The target was a bacterial DUF411 domain-containing protein.

Target sequence: MLKNLMMLAVGPALLLVPGMGTAAERPAGVMYKNPGCECCDGHAEALRRAGLDLRVVASDNLADLKTRAGVPARLQGCHTILIGGHAVEGHVPVAAIQRLLAQKRAVRGIALPGMPAGSPGMGGAKAAPFKVMSFGAQGTQIFAVE

Starting minibinder sequence: GEEEEGLSEEEREMDAVLYEQYMAKVRDLAELYAEGGLSEAERAEYRDYVDRSGRFVRDYARKYNSEAARRAARAIREFRRELDR

Here is the predicted structure of the unmutated complex.
Amino acid sequence: MLKNLMMLAVGPALLLVPGMGTAAERPAGVMYKNPGCECCDGHAEALRRAGLDLRVVASDNLADLKTRAGVPARLQGCHTILIGGHAVEGHVPVAAIQRLLAQKRAVRGIALPGMPAGSPGMGGAKAAPFKVMSFGAQGTQIFAVE
Amino acid sequence: GEEEEGLSEEEREMDAVLYEQYMAKVRDLAELYAEGGLSEAERAEYRDYVDRSGRFVRDYARKYNSEAARRAARAIREFRRELDR
């Protein structure tokens, strides 16, 4: 009978903990980036450290994804994150992403164009506040200034 | 133009991620709407999101000949009408 093997190896612990901890195994979202984009990887790592673990996917054809995700052409950058039903374009600060996910907002997404120095994943010293823009059918608006 | 035969695995996976993200968010919005108390600005924002997600889900249903996505598209349309009331 296999009961004795199960009892010896994992018996009481399995009975006490079945079904716990499933939420920790899911990524919070997916980042699509150009191949070889190291600053994109840096942004993903900053988000991972903040508890937003992403599956990172390199792709040669992001333009089509950005169009289907509704990212306006003038806001498009080197990578796109799909998270919480939103598109996050470019090196958006971690706090702005956290705010987006915590609010009841139904915007298509948020963006930080231009890869400004000091933004997550970018080197250099921050020289000015980061203007994070929201976008959707009602146009582009300031979402956060960080 | 003709689509590349057999649609790339990458394109199919990207579409599936978008579909899952849209469907999950629309469900959240419907639950929040059912709680009541949305301002007109919030309802307008919800309408815009639901319009975009509905278009995507309809296109997804056609592209992949998905009956489940057709049912989802119909449910999204019904929610969209509720947002006008």

Every structure and binding outcome described here was predicted by computation, and none was measured.

The first step, A24V, gave a better predicted binder and became the current lead. Neither alanine nor valine held a steady contact with the target from this position in the binder's first helix. Elsewhere, binder E11 began to pack against target R68, binder L18 left target A69, and binder R52 came close to the like-charged target R108. These mixed changes offered no clear explanation for the gain.

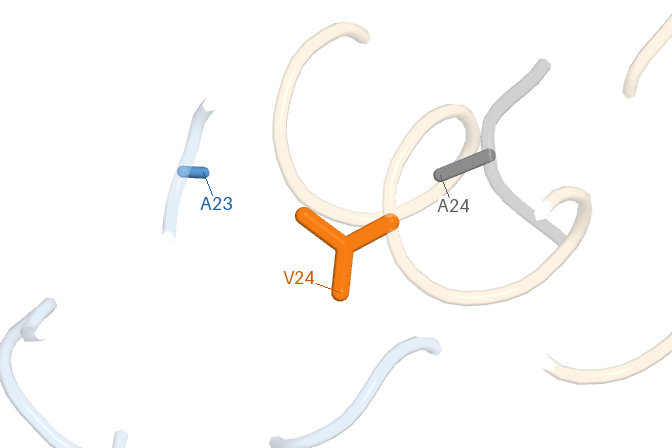
A24V is shown near target A23, with the old side chain in gray, the new one in orange and the target's residues in blue. Here and below, any dashes link polar atoms that lie close in one sampled model; the description keeps to bonds found in a majority of the models.

With K63D, predicted affinity was far lower. The lysine, in the second helix, had sat near target R68, so an acid might have seemed a better match, but the aspartate found no steady partner. Binder E11 also lost its salt bridge to R68, and binder Q21 its hydrogen bond to the backbone of target L82. Any damage appeared to be indirect.

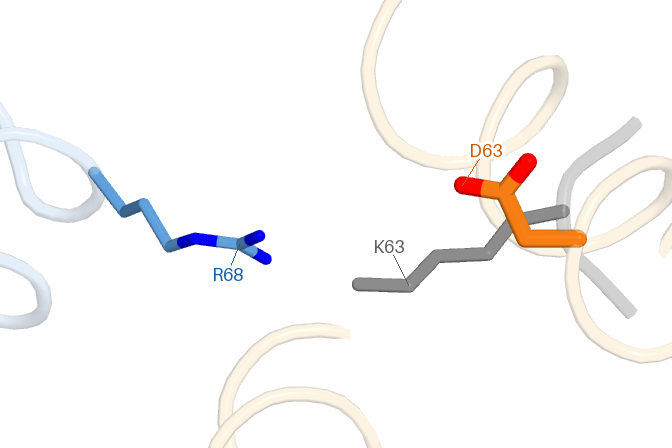
K63D is shown with target R68.

E13D was predicted to be harmless but no help, and was not kept. The glutamate had only grazed target R55, whereas the shorter aspartate formed a salt bridge with it. Exposed salt bridges often contribute little, because water already solvates both charges well.

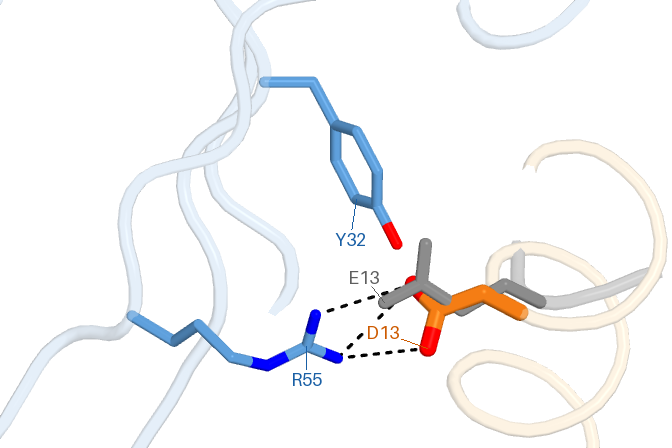
E13D is shown with target Y32 and R55.

The calculation strongly disfavored E45K. From the second helix, the glutamate had packed against target R105 and A106, forming a salt bridge with the former and a hydrogen bond to the backbone of the latter. Lysine could offer neither the negative charge nor the hydrogen-bond acceptor. It lay against target Q138 instead and the binder shifted, suggesting that E45 had served as an anchor.

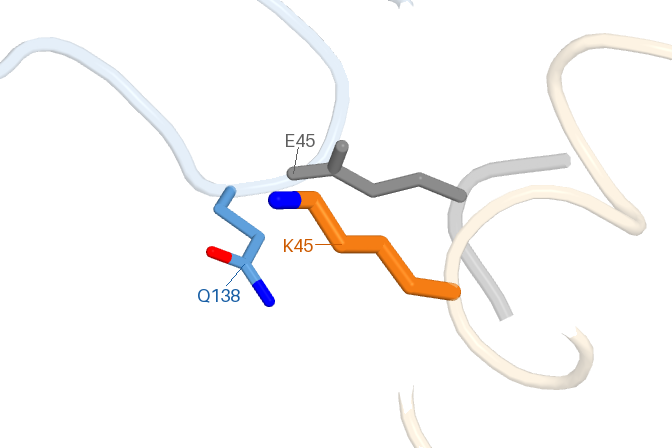
E45K is shown with target Q138, the old binder superimposed on the new pose.

Next door, A44H made a much poorer predicted binder. The alanine had only brushed target Q138, and the histidine made no steady contact. The binder moved, losing the links from its E11 to target R68 and from its Q21 to the backbone of target L82. The larger ring may have been hard to accommodate, although its own contacts did not show why.

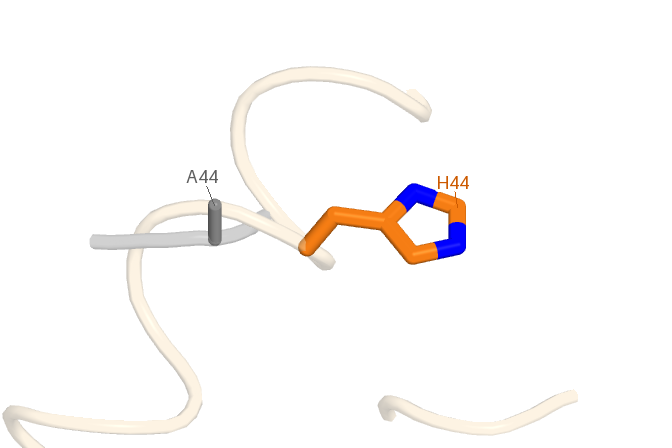
A44H is shown with the old binder superimposed on the new pose and no target residue close enough to draw.

M14F raised predicted affinity and joined A24V in the current lead. In the first helix, methionine had packed against target Y32 and L65. Phenylalanine kept both and also reached target R68 and L82, so its broad, rigid ring probably covered this largely hydrophobic patch more fully. The gain came even though binder E11 lost its hold on R68 and binder L18 came away from L82, which cautioned against blaming earlier setbacks on the E11 salt bridge alone.

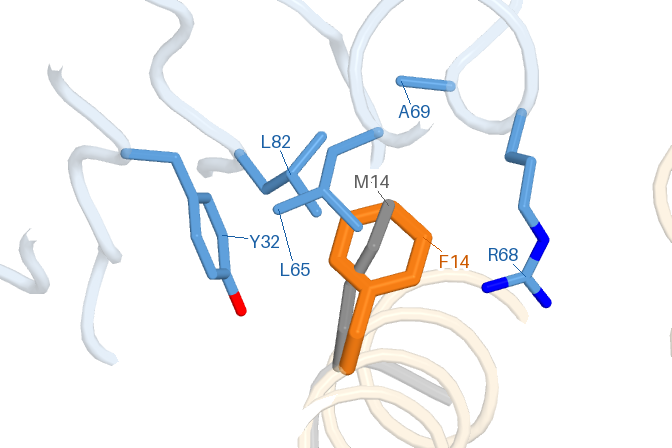
M14F is shown with target Y32, L65, R68, A69 and L82.

L32I left predicted affinity about the same, and leucine stayed. Both side chains packed against target K104, whose long hydrocarbon stem apparently suited either shape.

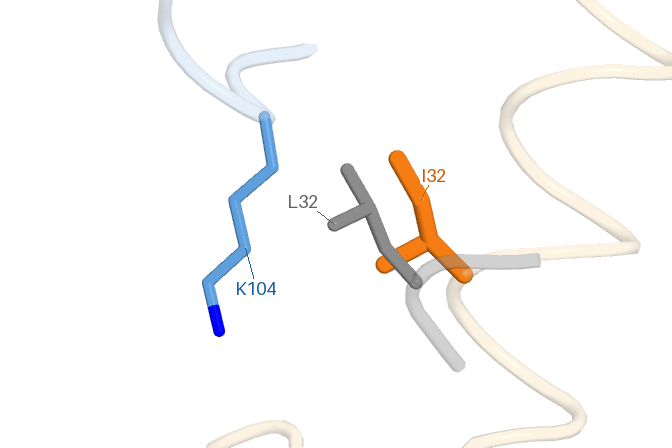
L32I is shown with target K104.

The calculation was indifferent to A30R, which was set aside. Neither residue engaged the target steadily from this first-helix position, so the added length and charge had no evident partner.

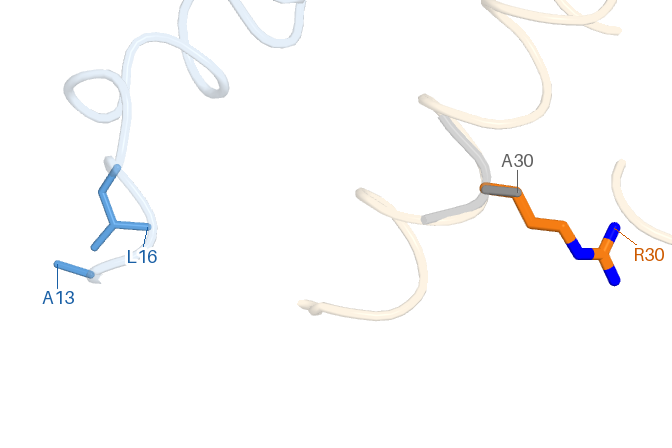
A30R is shown with target A13 and L16.

R27D was also predicted to be harmless, and was not adopted. The arginine had made only glancing contact with target A23, and the aspartate made no lasting contact. The binder shifted, but the charge reversal removed no substantial interaction at this position.

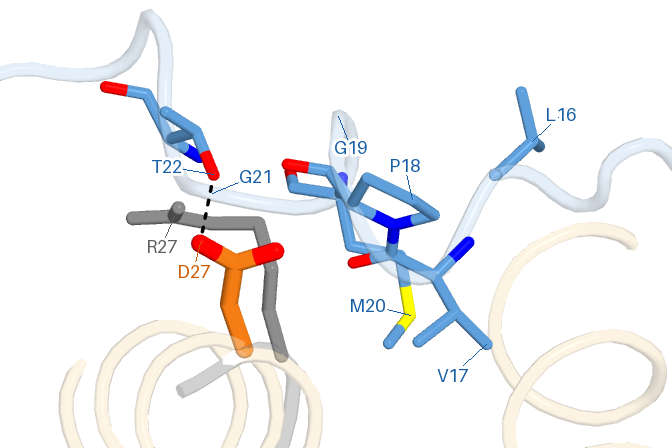
R27D is shown with the target stretch from L16 to T22.

A72S, in the third helix, was neither a better nor a poorer predicted binder, so the current lead stood. A faint contact between the alanine and target V17 disappeared with serine. Binder Q21 also lost its bond to the backbone of target L82, evidently a tolerable loss here.

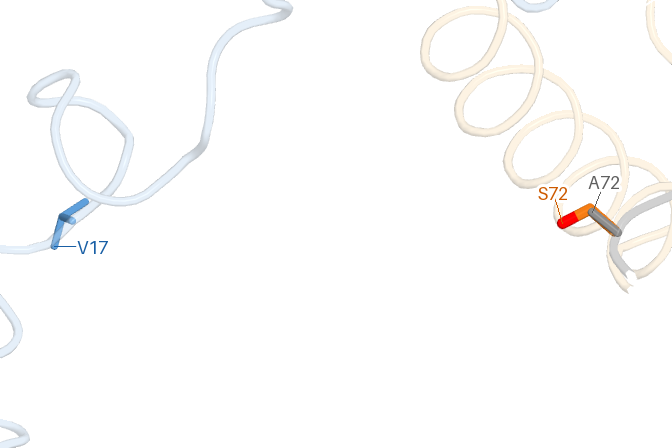
A72S is shown with target V17.

For E45I, predicted affinity fell sharply. Like lysine, isoleucine gave up the interactions with target R105 and A106 and settled against target Q138 as the binder shifted. Binder K25 also lost its hydrogen bond to the R105 backbone, and binder D48 its bond to Q138. Since a neutral and a positive replacement both fared badly, the missing carboxylate was a likelier cause than charge repulsion alone.

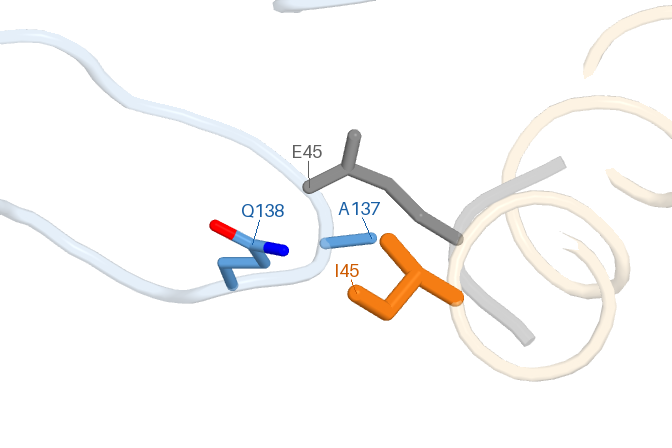
E45I is shown with target A137 and Q138, the old binder superimposed on the new pose.

Q21F was predicted to be harmful. From the middle of the first helix, the glutamine had hydrogen-bonded to the backbone of target A28, L82, I83, G84 and G85. Phenylalanine packed against target A69, L82, G85 and H86, but could replace none of those bonds. The binder shifted, and its F14 lost contact with target R68 and L82. This site seemed to need a polar partner for its backbone more than extra hydrophobic bulk.

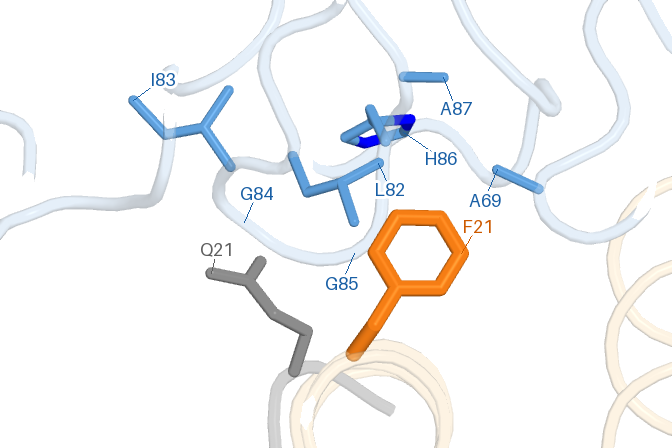
Q21F is shown with target A69 and the stretch from L82 to A87.

Y49N produced a far poorer predicted binder. The tyrosine, in the second helix, had packed against target G85 and A106 while hydrogen-bonding to the G85 backbone. Asparagine, though also polar, was much shorter and only skimmed A106. Binder Q21 lost its bonds to target L82 and I83 as well, and binder Y22 stopped packing against target R108. The tyrosine probably supplied both reach and a flat surface to lay over these small residues, supporting its neighbors in the process.

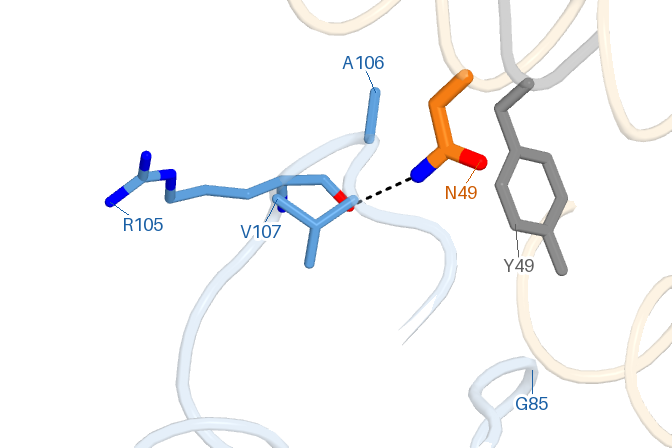
Y49N is shown with target G85, R105, A106 and V107.

R52K made little difference to predicted affinity and was not retained. The arginine had packed against target R108 despite their like charges, while lysine made no steady contact and the pose shifted. Lost packing and relieved repulsion may have roughly canceled.

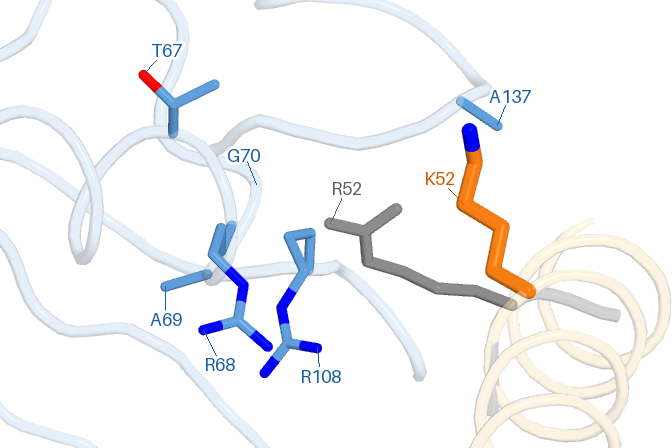
R52K is shown with target T67, R68, A69, G70, R108 and A137.

E31R was neither favored nor disfavored by the calculation, and the glutamate remained. This first-helix position had no steady target contact with either charge, consistent with a place outside the interface.

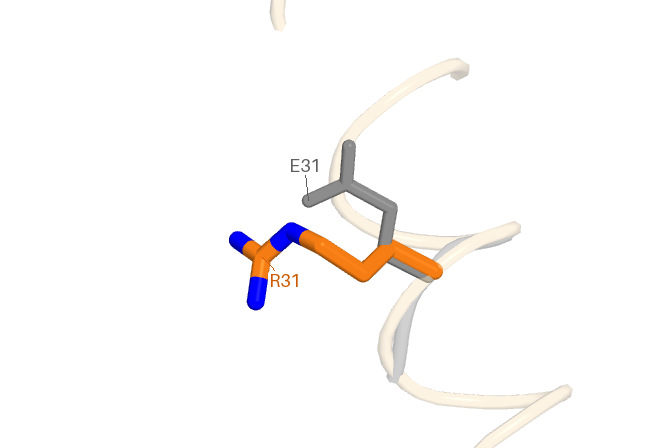
E31R is shown with the old binder superimposed on the new pose and no target residue close enough to draw.

With A72L, predicted affinity again held about level, and the substitution was dropped. Leucine lightly touched target L14 as well as V17, and binder F14 picked up packing against target A69. Together with the serine result, this suggested that position 72 was too peripheral for size or polarity to matter much.

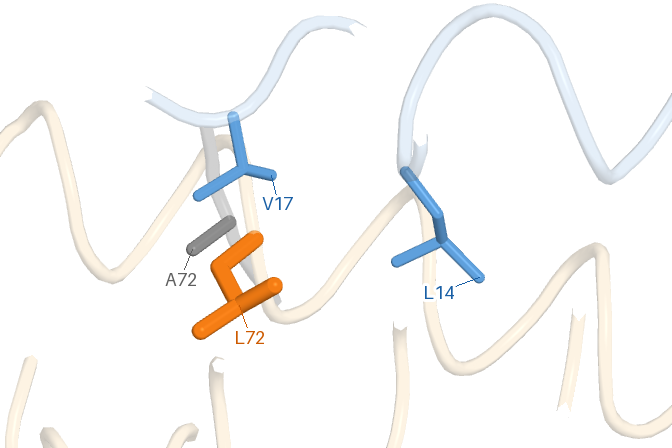
A72L is shown with target L14 and V17.

The calculation disfavored K25V. The lysine had reached from the first helix to hydrogen-bond with target H86 and the backbone of target R105, while packing against target G85. Valine kept only the packing, and binder Y49 lost its own packing on G85. A short, nonpolar side chain could not supply those bonds, which probably accounted for the decline.

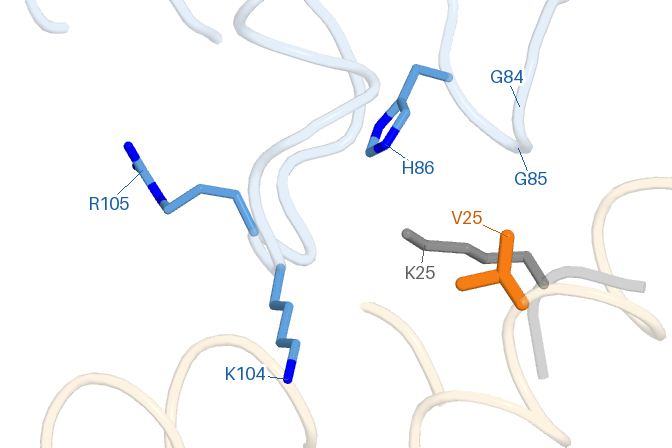
K25V is shown with target G84, G85, H86, K104 and R105.

The best design overall was therefore A24V+M14F. It was a far better predicted binder than the starting design, and its interface was modeled with confidence.

Final sequence: GEEEEGLSEEEREFDAVLYEQYMVKVRDLAELYAEGGLSEAERAEYRDYVDRSGRFVRDYARKYNSEAARRAARAIREFRRELDR

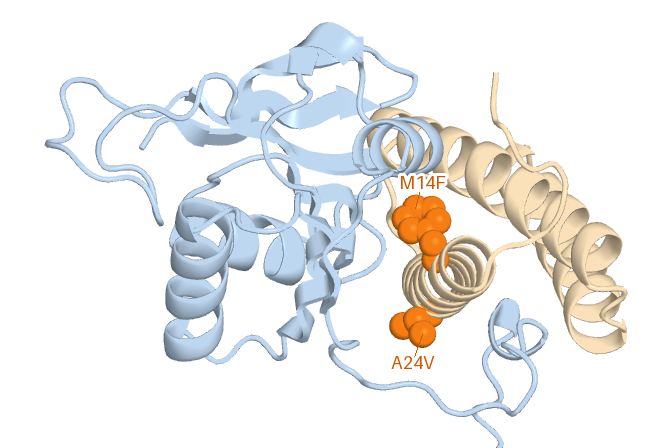
The whole final complex is shown with the target in pale blue, the binder in pale orange and the side chains that differ from the start as orange spheres.

The predictions favored a binder that paired hydrophobic packing with well-placed polar groups. At binder position 14, they preferred an aromatic ring over target Y32, L65, R68 and L82. Around target G85, they favored a glutamine amide at position 21, a long hydrogen-bond donor such as lysine at 25, and tyrosine's ring and hydroxyl at 49. At position 45, they called for glutamate facing target R105 and A106. Valine was preferred to alanine at 24 and packed against target P27 in the final model, though its advantage had first appeared without that contact. Binder D15, Y22 and D48 also made polar contacts, with target R68, R108 and Q138 respectively, but were never varied.

The changes to avoid, by these predictions, were trading the polar groups at binder positions 21, 25 or 45 for hydrocarbon, reversing the charge at 45 or 63, shortening Y49, and placing a bulky histidine at 44. Positions 13, 27, 30, 31, 32, 52 and 72 tolerated the substitutions tried, but offered no predicted gain.